Fitting a nanobody to a ubiquitin-like domain

A small hydrophobic patch with charges around it asks two things of a binder: it must cover the greasy side chains, and it must give any charge it buries a partner to replace the lost water. This was the problem on a ubiquitin-like domain-containing protein from an unclassified Buttiauxella, where valines lay on a beta sheet among acidic, basic and neutral polar residues.

The target sequence: MQINFVDENDSEFSLDVESADTILNVKSRIADNTGVSIDRIRLVYNGKVLDEGLTLGVYNIADGATINIV

The starting nanobody: QVQLQESGGGLVQAGGSLRLSCAASGRTFSTITMGWFRQAPGKEREFVATIWVSSDRTYYTDSVKGRFTISRDNAKNTVYLQMNSLKPDDTAVYYCAALVIIYSSSGIREVETYWGQGTQVTVSS

Predicted starting complex, target first:
């Protein structure tokens, strides 16, 4: 599925991910894409900070969703 | 600390409209988002809508898209939720929420959520 990411500067990009991917896996791919350290990446979806140990599926994040990077 | 005060709840018939307000006070200069959650009896608190302070980007849960509009007053630390075409399933306590950046003395960035006390919305059939 394709998920959109928006950072603090309103810059956007997308990643192709799976519902079984952990939030940590997603942060790792963002780090690879942007050069930003994983420790400096926090993901926010529907007003909640996403827990690294949980999956996109646990949060019911579906194709075309937008996740914000803080 | 951020303090959030909701208002505008009440009883309305199905198909009607209400406008909720949330005024923020205290240390609001580091606020990332303001938004609304709701909790119906016997259910978990669920996301309704959020607005990003820096960009005015808005996000909604699917069940309210096209019916609810979140907005913000730039001159006041106030967020609004315009609720149109209300349904009995919208009956809940509506909570204002703010995500705020907090920095440790070492400069480590943390995010905290602040909640209002809630305002009751009841939609009768």
């Amino acid at each position: 599925m394709q998920i959109n990411f928006v950072d603090e500067n309103d810059s956007e990009f997308s990643l192709d991910v799976e519902s079984a991917d952990t939030i940590l896996n997603v942060k790792s791919r963002i780090a690879d894409n942007t050069g930003v350290s994983i420790d400096r990446i926090r993901l926010v979806y529907n007003g909640k900070v996403l827990d690294e140990g949980l999956t996109l599926g646990v949060y019911n994040i579906a194709d075309g969703a937008t996740i914000n990077i803080v | 600390q951020v303090q959030l005060q909701e208002s505008g709840g009440g009883l309305v018939q199905a198909g009607g409209s209400l406008r909720l307000s949330c005024a923020a006070s205290g240390r609001t200069f580091s606020t990332i988002t303001m938004g609304w959650f709701r909790q119906a009896p016997g259910k978990e608190r669920e996301f309704v809508a959020t607005i990003w302070v820096s960009s005015d980007r808005t996000y909604y849960t699917d069940s309210v898209k096209g019916r609810f509009t979140i907005s913000r007053d730039n001159a006041k630390n106030t967020v609004y939720l315009q609720m149109n075409s209300l349904k009995p399933d919208d009956t809940a306590v509506y909570y204002c929420a703010a995500l705020v950046i907090i920095y440790s003395s070492s400069g480590i960035r943390e995010v905290e959520t602040y909640w209002g006390q809630g305002t009751q919305v009841t939609v009768s059939s």

All structures and effects of sequence changes were computed, not measured. Residues are numbered sequentially along each chain, without an antibody numbering scheme.

In the starting model, the binder's Ile32 in CDR1, Trp52 in CDR2, and Leu99 and Val111 in CDR3 together covered target Val44, Val49 and Val70. Binder Arg57, Arg109 and Glu110 met opposite charges, Tyr59 made a hydrogen bond, and framework Phe37 and Phe47 rested on a target loop. Each step made swaps in the parent sequence, meaning the best design so far, and only improvements were carried forward.

Introducing Trp52Phe/Ile108Asn into the binder decreased its predicted affinity. Trp52 had lain across target Val44, Asn68 and Val70, while Ile108 in CDR3 had no stable contact. The swaps shrank an aromatic ring and made a hydrophobic position polar, but the variant could not be placed reliably on the target, so the cause stayed open.

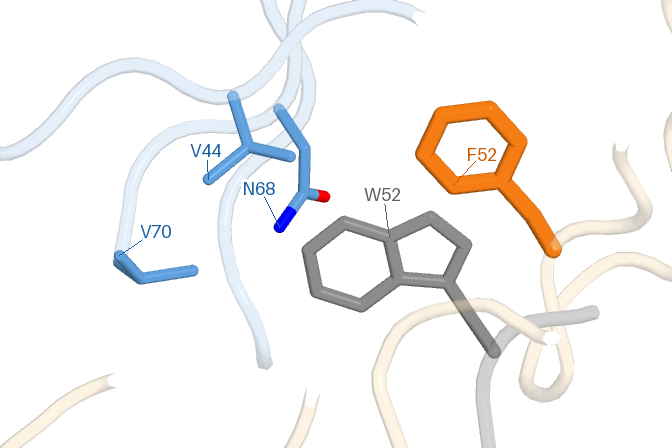
Trp52Phe beside target Val44, Asn68 and Val70, with the old side chain in gray, the new one in orange and target residues in blue. These views use one predicted model apiece and draw its polar contacts as dashes; the discussion ignores those that don't recur across predictions.

Next came Trp52Phe/Ser55Thr, which hurt predicted binding. Ser55 in CDR2 had only grazed target Asp10, and threonine added a methyl group there. No dependable complex emerged. The smaller ring was common to both steps so far, though neither tested it alone.

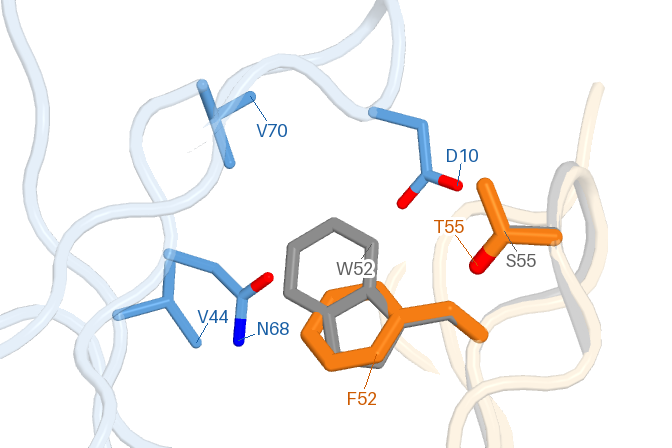
Trp52Phe/Ser55Thr overlaid on the parent's pose, with target Asp10, Val44, Asn68 and Val70.

Against the target, the Thr31Ile/Ser55Thr variant was predicted to perform far better than the parent sequence. Thr55 now sat firmly against target Asp10, perhaps because its methyl filled space that serine left open. Position 31 in CDR1 made no lasting contact before or after, but an indirect contribution was possible, especially as Thr55 had just lost with another partner. Both swaps were kept.

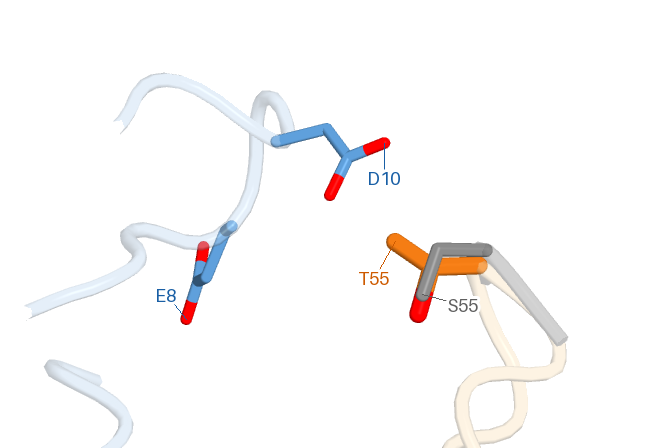
Ser55Thr near target Glu8 and Asp10.

Introducing Ile108Asn/Val111Ile greatly decreased predicted affinity. In the parent, binder Ile108 brushed target Arg42, and Val111 leaned on target Val49. The variant's placement was uncertain. Asn108 had now featured in two losses, suggesting that CDR3 might prefer a hydrophobic residue there.

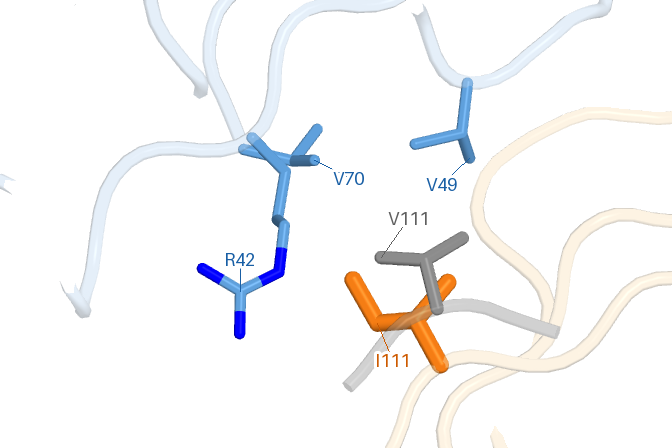
Val111Ile overlaid on the parent's pose, with target Arg42, Val49 and Val70.

Then came Trp52Phe/Ser105Tyr. It helped predicted binding, and both swaps joined the parent sequence. Phe52 held on to target Val44 and Asn68 but gave up Val70, while position 105 in CDR3 had no steady partner in either form. These contacts did not explain the gain, though they showed that the smaller ring could serve in this background.

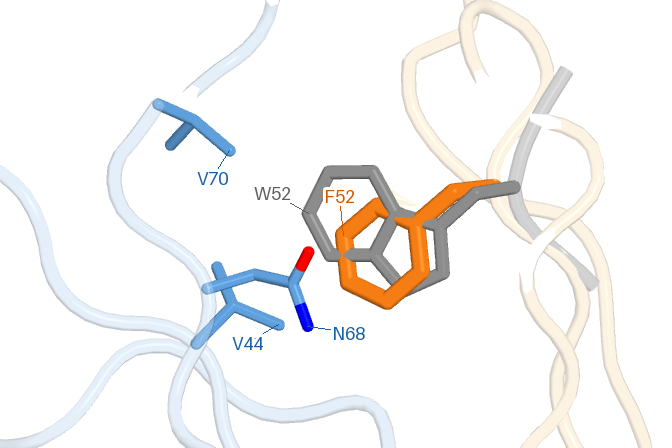
Trp52Phe with target Val44, Asn68 and Val70.

The Ser54Asp/Gly107Ala variant performed far worse than the parent sequence in the prediction. Ser54 in CDR2 had lightly touched target Glu8, and aspartate lost that touch, plausibly because like charges repel. Position 107 made no stable contact either way, but replacing glycine could have restricted the CDR3 backbone.

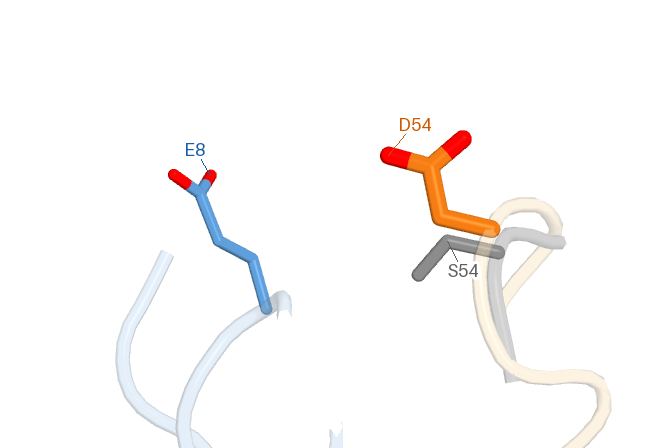
Ser54Asp beside target Glu8.

Putting Arg57Asn/Tyr59Val into CDR2 sharply lowered predicted affinity. Arg57 had rested on target Val6 and formed salt bridges with Asp10 and Glu12. Tyr59 had covered target Thr66 and Asn68, hydrogen bonding to the latter. No reliable pose remained, probably because asparagine lacks arginine's charge and reach, valine lacks tyrosine's ring and hydroxyl, or both.

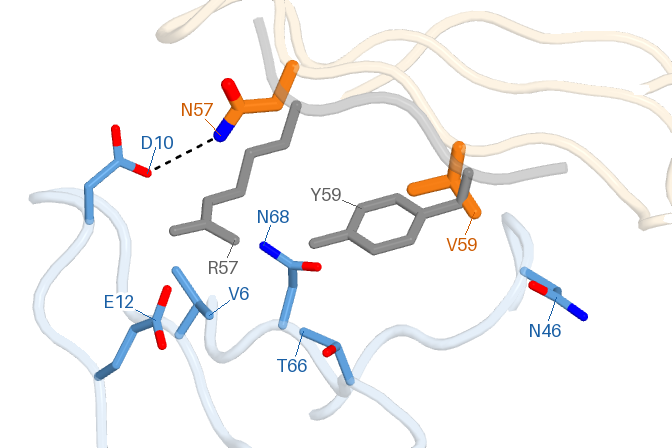
Arg57Asn/Tyr59Val with target Val6, Asp10, Glu12, Asn46, Thr66 and Asn68.

The next step was Tyr59Phe/Arg109Leu. It badly hurt predicted binding and left the complex unresolved. Arg109 in CDR3 had paired with target Glu8 and made hydrogen bonds through its own backbone to Arg42 and also to the backbone of Val70. Leucine could not supply the charge, and Phe59 lacked the hydroxyl for bonding to target Asn68. Either loss might have mattered.

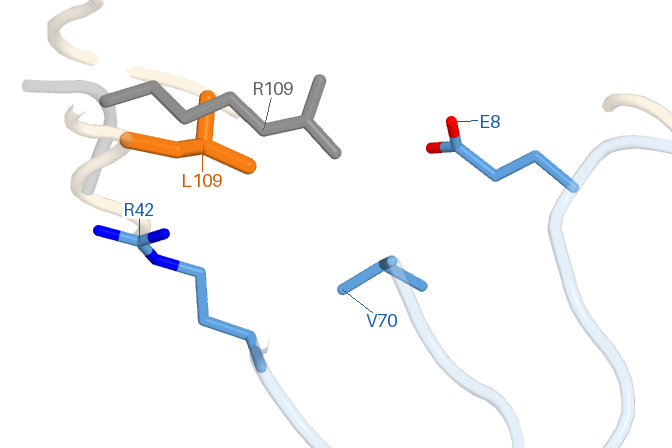
Arg109Leu overlaid on the parent's pose, with target Glu8, Arg42 and Val70.

Against the target, Phe52Tyr/Arg57Thr was predicted to fare far worse than the parent sequence. Tyrosine added a hydroxyl to the ring over target Val44 and Asn68, and threonine removed the charge facing Asp10 and Glu12. The missing salt bridges were a likely cause, although no trustworthy structure confirmed it.

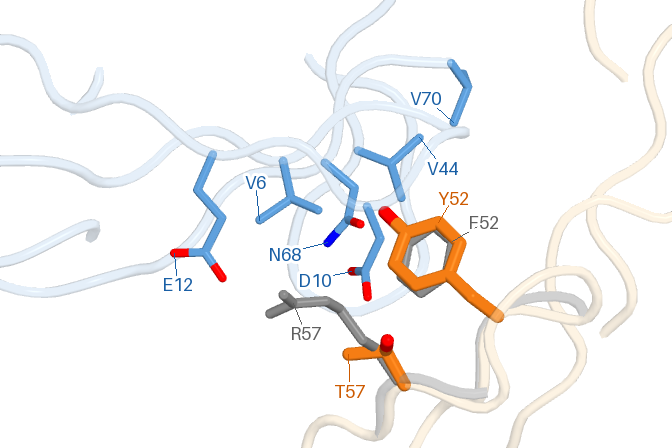
Phe52Tyr/Arg57Thr overlaid on the parent's pose, with target Val6, Asp10, Glu12, Val44, Asn68 and Val70.

Introducing Phe52Tyr/Leu99Ile decreased predicted affinity. Tyr52 retained target Val44 and Asn68, and Ile99 kept leucine's contacts with target Val44, Gly47 and Val49 while adding Lys48. The contacts alone did not account for the drop. A partly buried hydroxyl or isoleucine's different branching may have carried a cost.

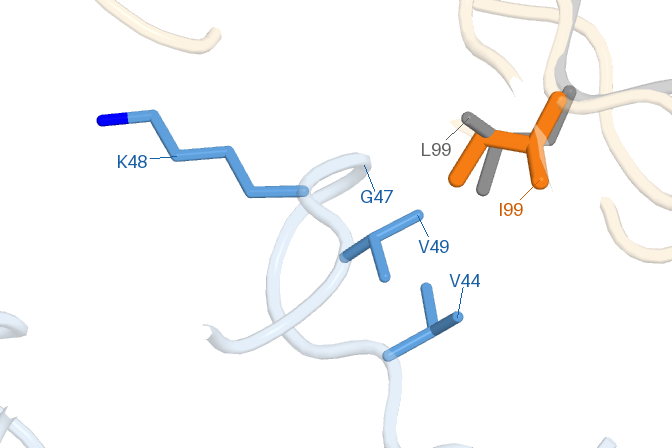
Leu99Ile with target Val44, Gly47, Lys48 and Val49.

Phe52Trp/Arg57Tyr followed, and it greatly weakened predicted binding, leaving no clear docking arrangement. Tryptophan had fitted over target Val44 and Asn68 in the starting design, so suspicion fell more on Tyr57, which offered bulk but no positive charge for target Asp10 and Glu12.

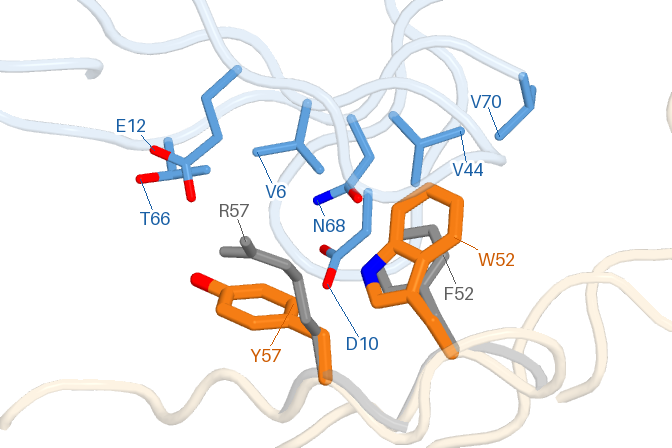
Phe52Trp/Arg57Tyr overlaid on the parent's pose, with target Val6, Asp10, Glu12, Val44, Thr66, Asn68 and Val70.

The Ile32Tyr/Arg109Asp variant was computed to perform far worse than the parent sequence. Binder Ile32 had nestled against target Val70, where tyrosine may have been too large. Asp109 reversed the charge facing target Glu8, potentially turning attraction into repulsion. The modelled complex was too uncertain to separate these ideas.

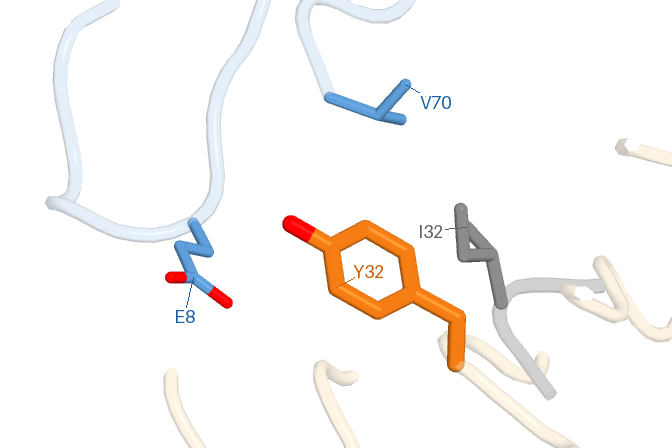
Ile32Tyr near target Glu8 and Val70.

Introducing Thr55Ser/Leu99Pro cut predicted affinity steeply, and no credible pose was found. Serine removed the methyl from the residue lying against target Asp10. Proline replaced a leucine that had spanned target Val44, Gly47 and Val49, and its constrained backbone could also have distorted the base of CDR3.

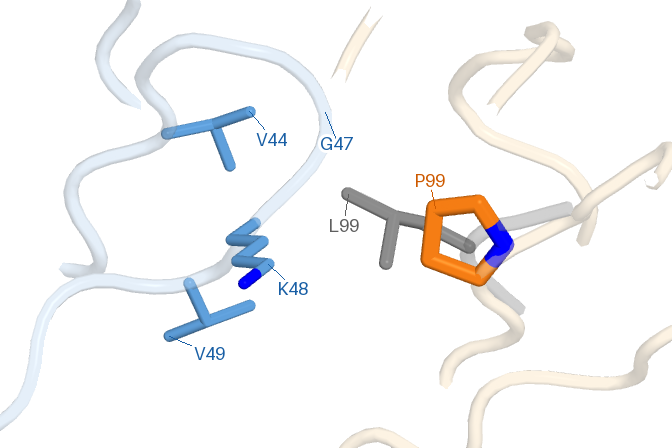
Leu99Pro overlaid on the parent's pose, with target Val44, Gly47, Lys48 and Val49.

Next was Ile101Val/Val111Ile in CDR3. It helped predicted binding, and both swaps were carried forward. With an extra carbon, Ile111 reached target Arg42 while staying on Val49. Position 101 had no steady contact before or after. The added packing was a plausible explanation, though it was not isolated, and the result made Asn108 the likelier problem in the earlier pairing with Ile111.

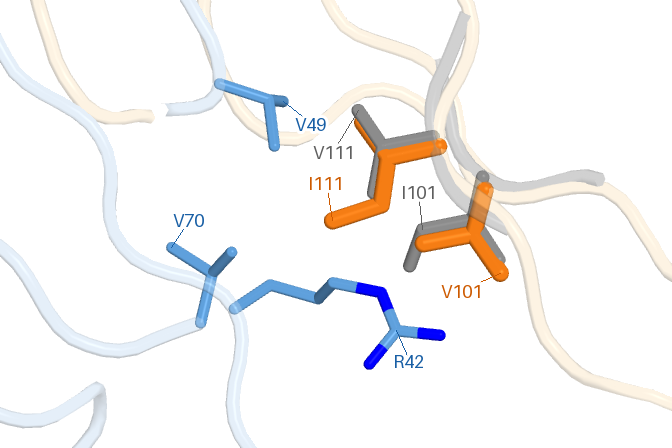
Ile101Val/Val111Ile with target Arg42, Val49 and Val70.

Against the target, Phe52Tyr/Arg57Pro performed far worse than the parent sequence in the prediction. The ring over target Val44 and Asn68 again gained a hydroxyl, while proline removed the charge that paired with Asp10 and Glu12 and may have bent CDR2. The new contacts could not be established.

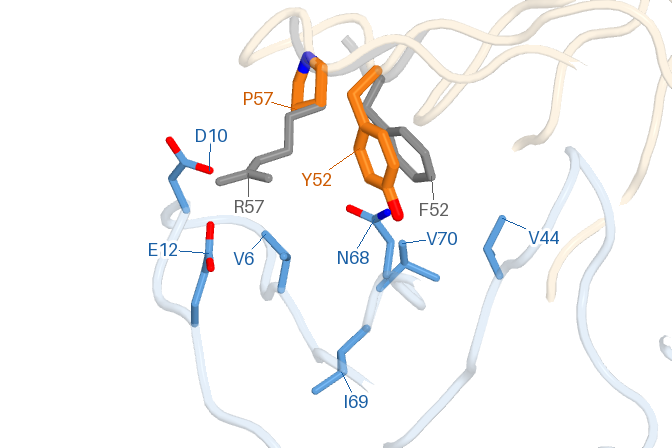
Phe52Tyr/Arg57Pro overlaid on the parent's pose, with target Val6, Asp10, Glu12, Val44, Asn68, Ile69 and Val70.

Introducing Ser54Tyr/Ile111Tyr greatly decreased predicted affinity. Tyr54 only skimmed target Glu8, as serine had, and Tyr111 added target Val70 to Arg42 and Val49. However, the binder shifted: its Phe47 left target Gly47, and its Arg109 lost the backbone hydrogen bond to target Arg42. The added bulk seemed to gain a local contact at the expense of the wider fit.

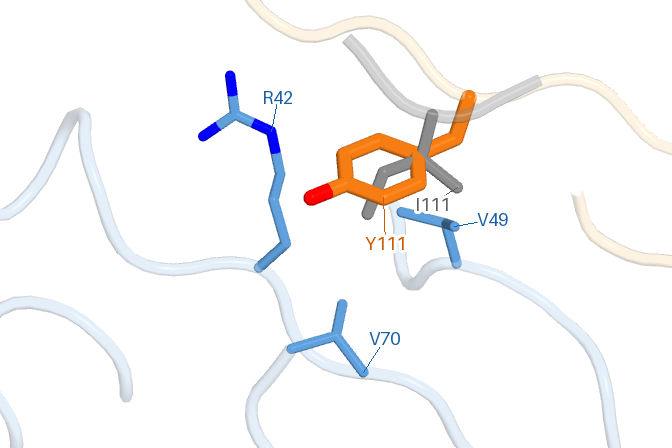
Ile111Tyr with target Arg42, Val49 and Val70.

Then came Arg57His/Leu99Trp, which severely hurt predicted binding. Histidine, shorter and mostly neutral, was probably a poor partner for target Asp10 and Glu12, and tryptophan may have crowded leucine's place on target Val44 and Val49. Without a dependable pose, neither swap could be singled out.

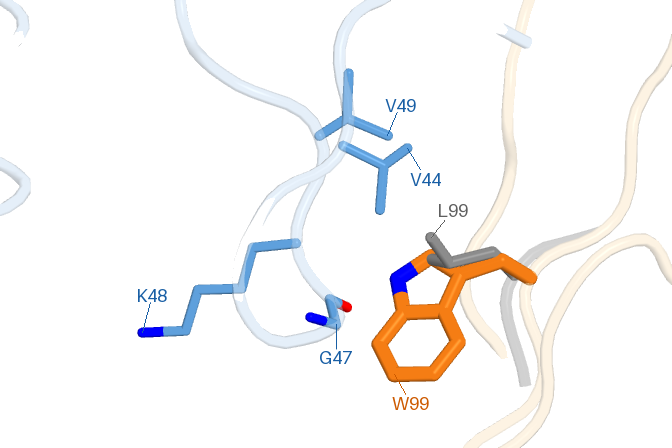
Leu99Trp overlaid on the parent's pose, with target Val44, Gly47, Lys48 and Val49.

The best design carried Thr31Ile/Trp52Phe/Ser55Thr/Ile101Val/Ser105Tyr/Val111Ile. It had a confidently modelled interface and was predicted to bind far better than the start.

Its sequence: QVQLQESGGGLVQAGGSLRLSCAASGRTFSIITMGWFRQAPGKEREFVATIFVSTDRTYYTDSVKGRFTISRDNAKNTVYLQMNSLKPDDTAVYYCAALVVIYSYSGIREIETYWGQGTQVTVSS

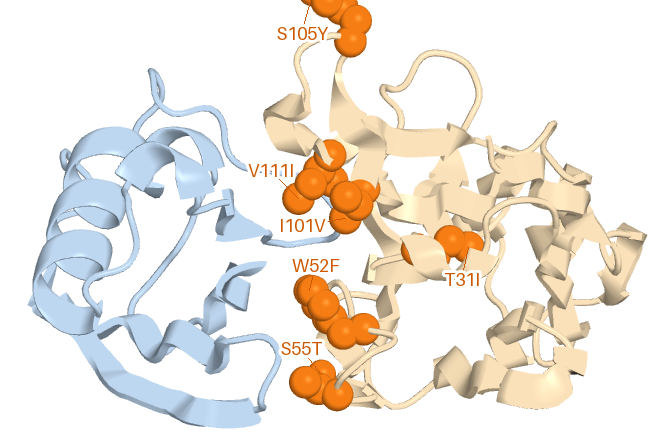
The final complex, with the target in pale blue, the binder in pale orange and side chains that differ from the start as orange spheres.

For this target, the predictions favored moderately sized hydrophobic side chains over the valines: binder Ile32 on Val70, Phe52 and Leu99 on Val44, and Ile111 on Val49, with framework Phe37 and Phe47 covering the target's Asn46 to Lys48 loop. Around that core they favored Arg57 facing target Asp10 and Glu12, Thr55 against Asp10, and Tyr59 hydrogen bonding to Asn68. Binder Arg109 was also worth keeping, although in the final model it retained only its backbone bond to target Arg42.

Because swaps came in pairs, each preference remained an inference. The predictions disfavored every variant that replaced either arginine, put an acid near target Glu8, or placed a large aromatic at binder position 99 or 111. They also disfavored those with tyrosine at 52, asparagine at 108, or proline at 57 or 99.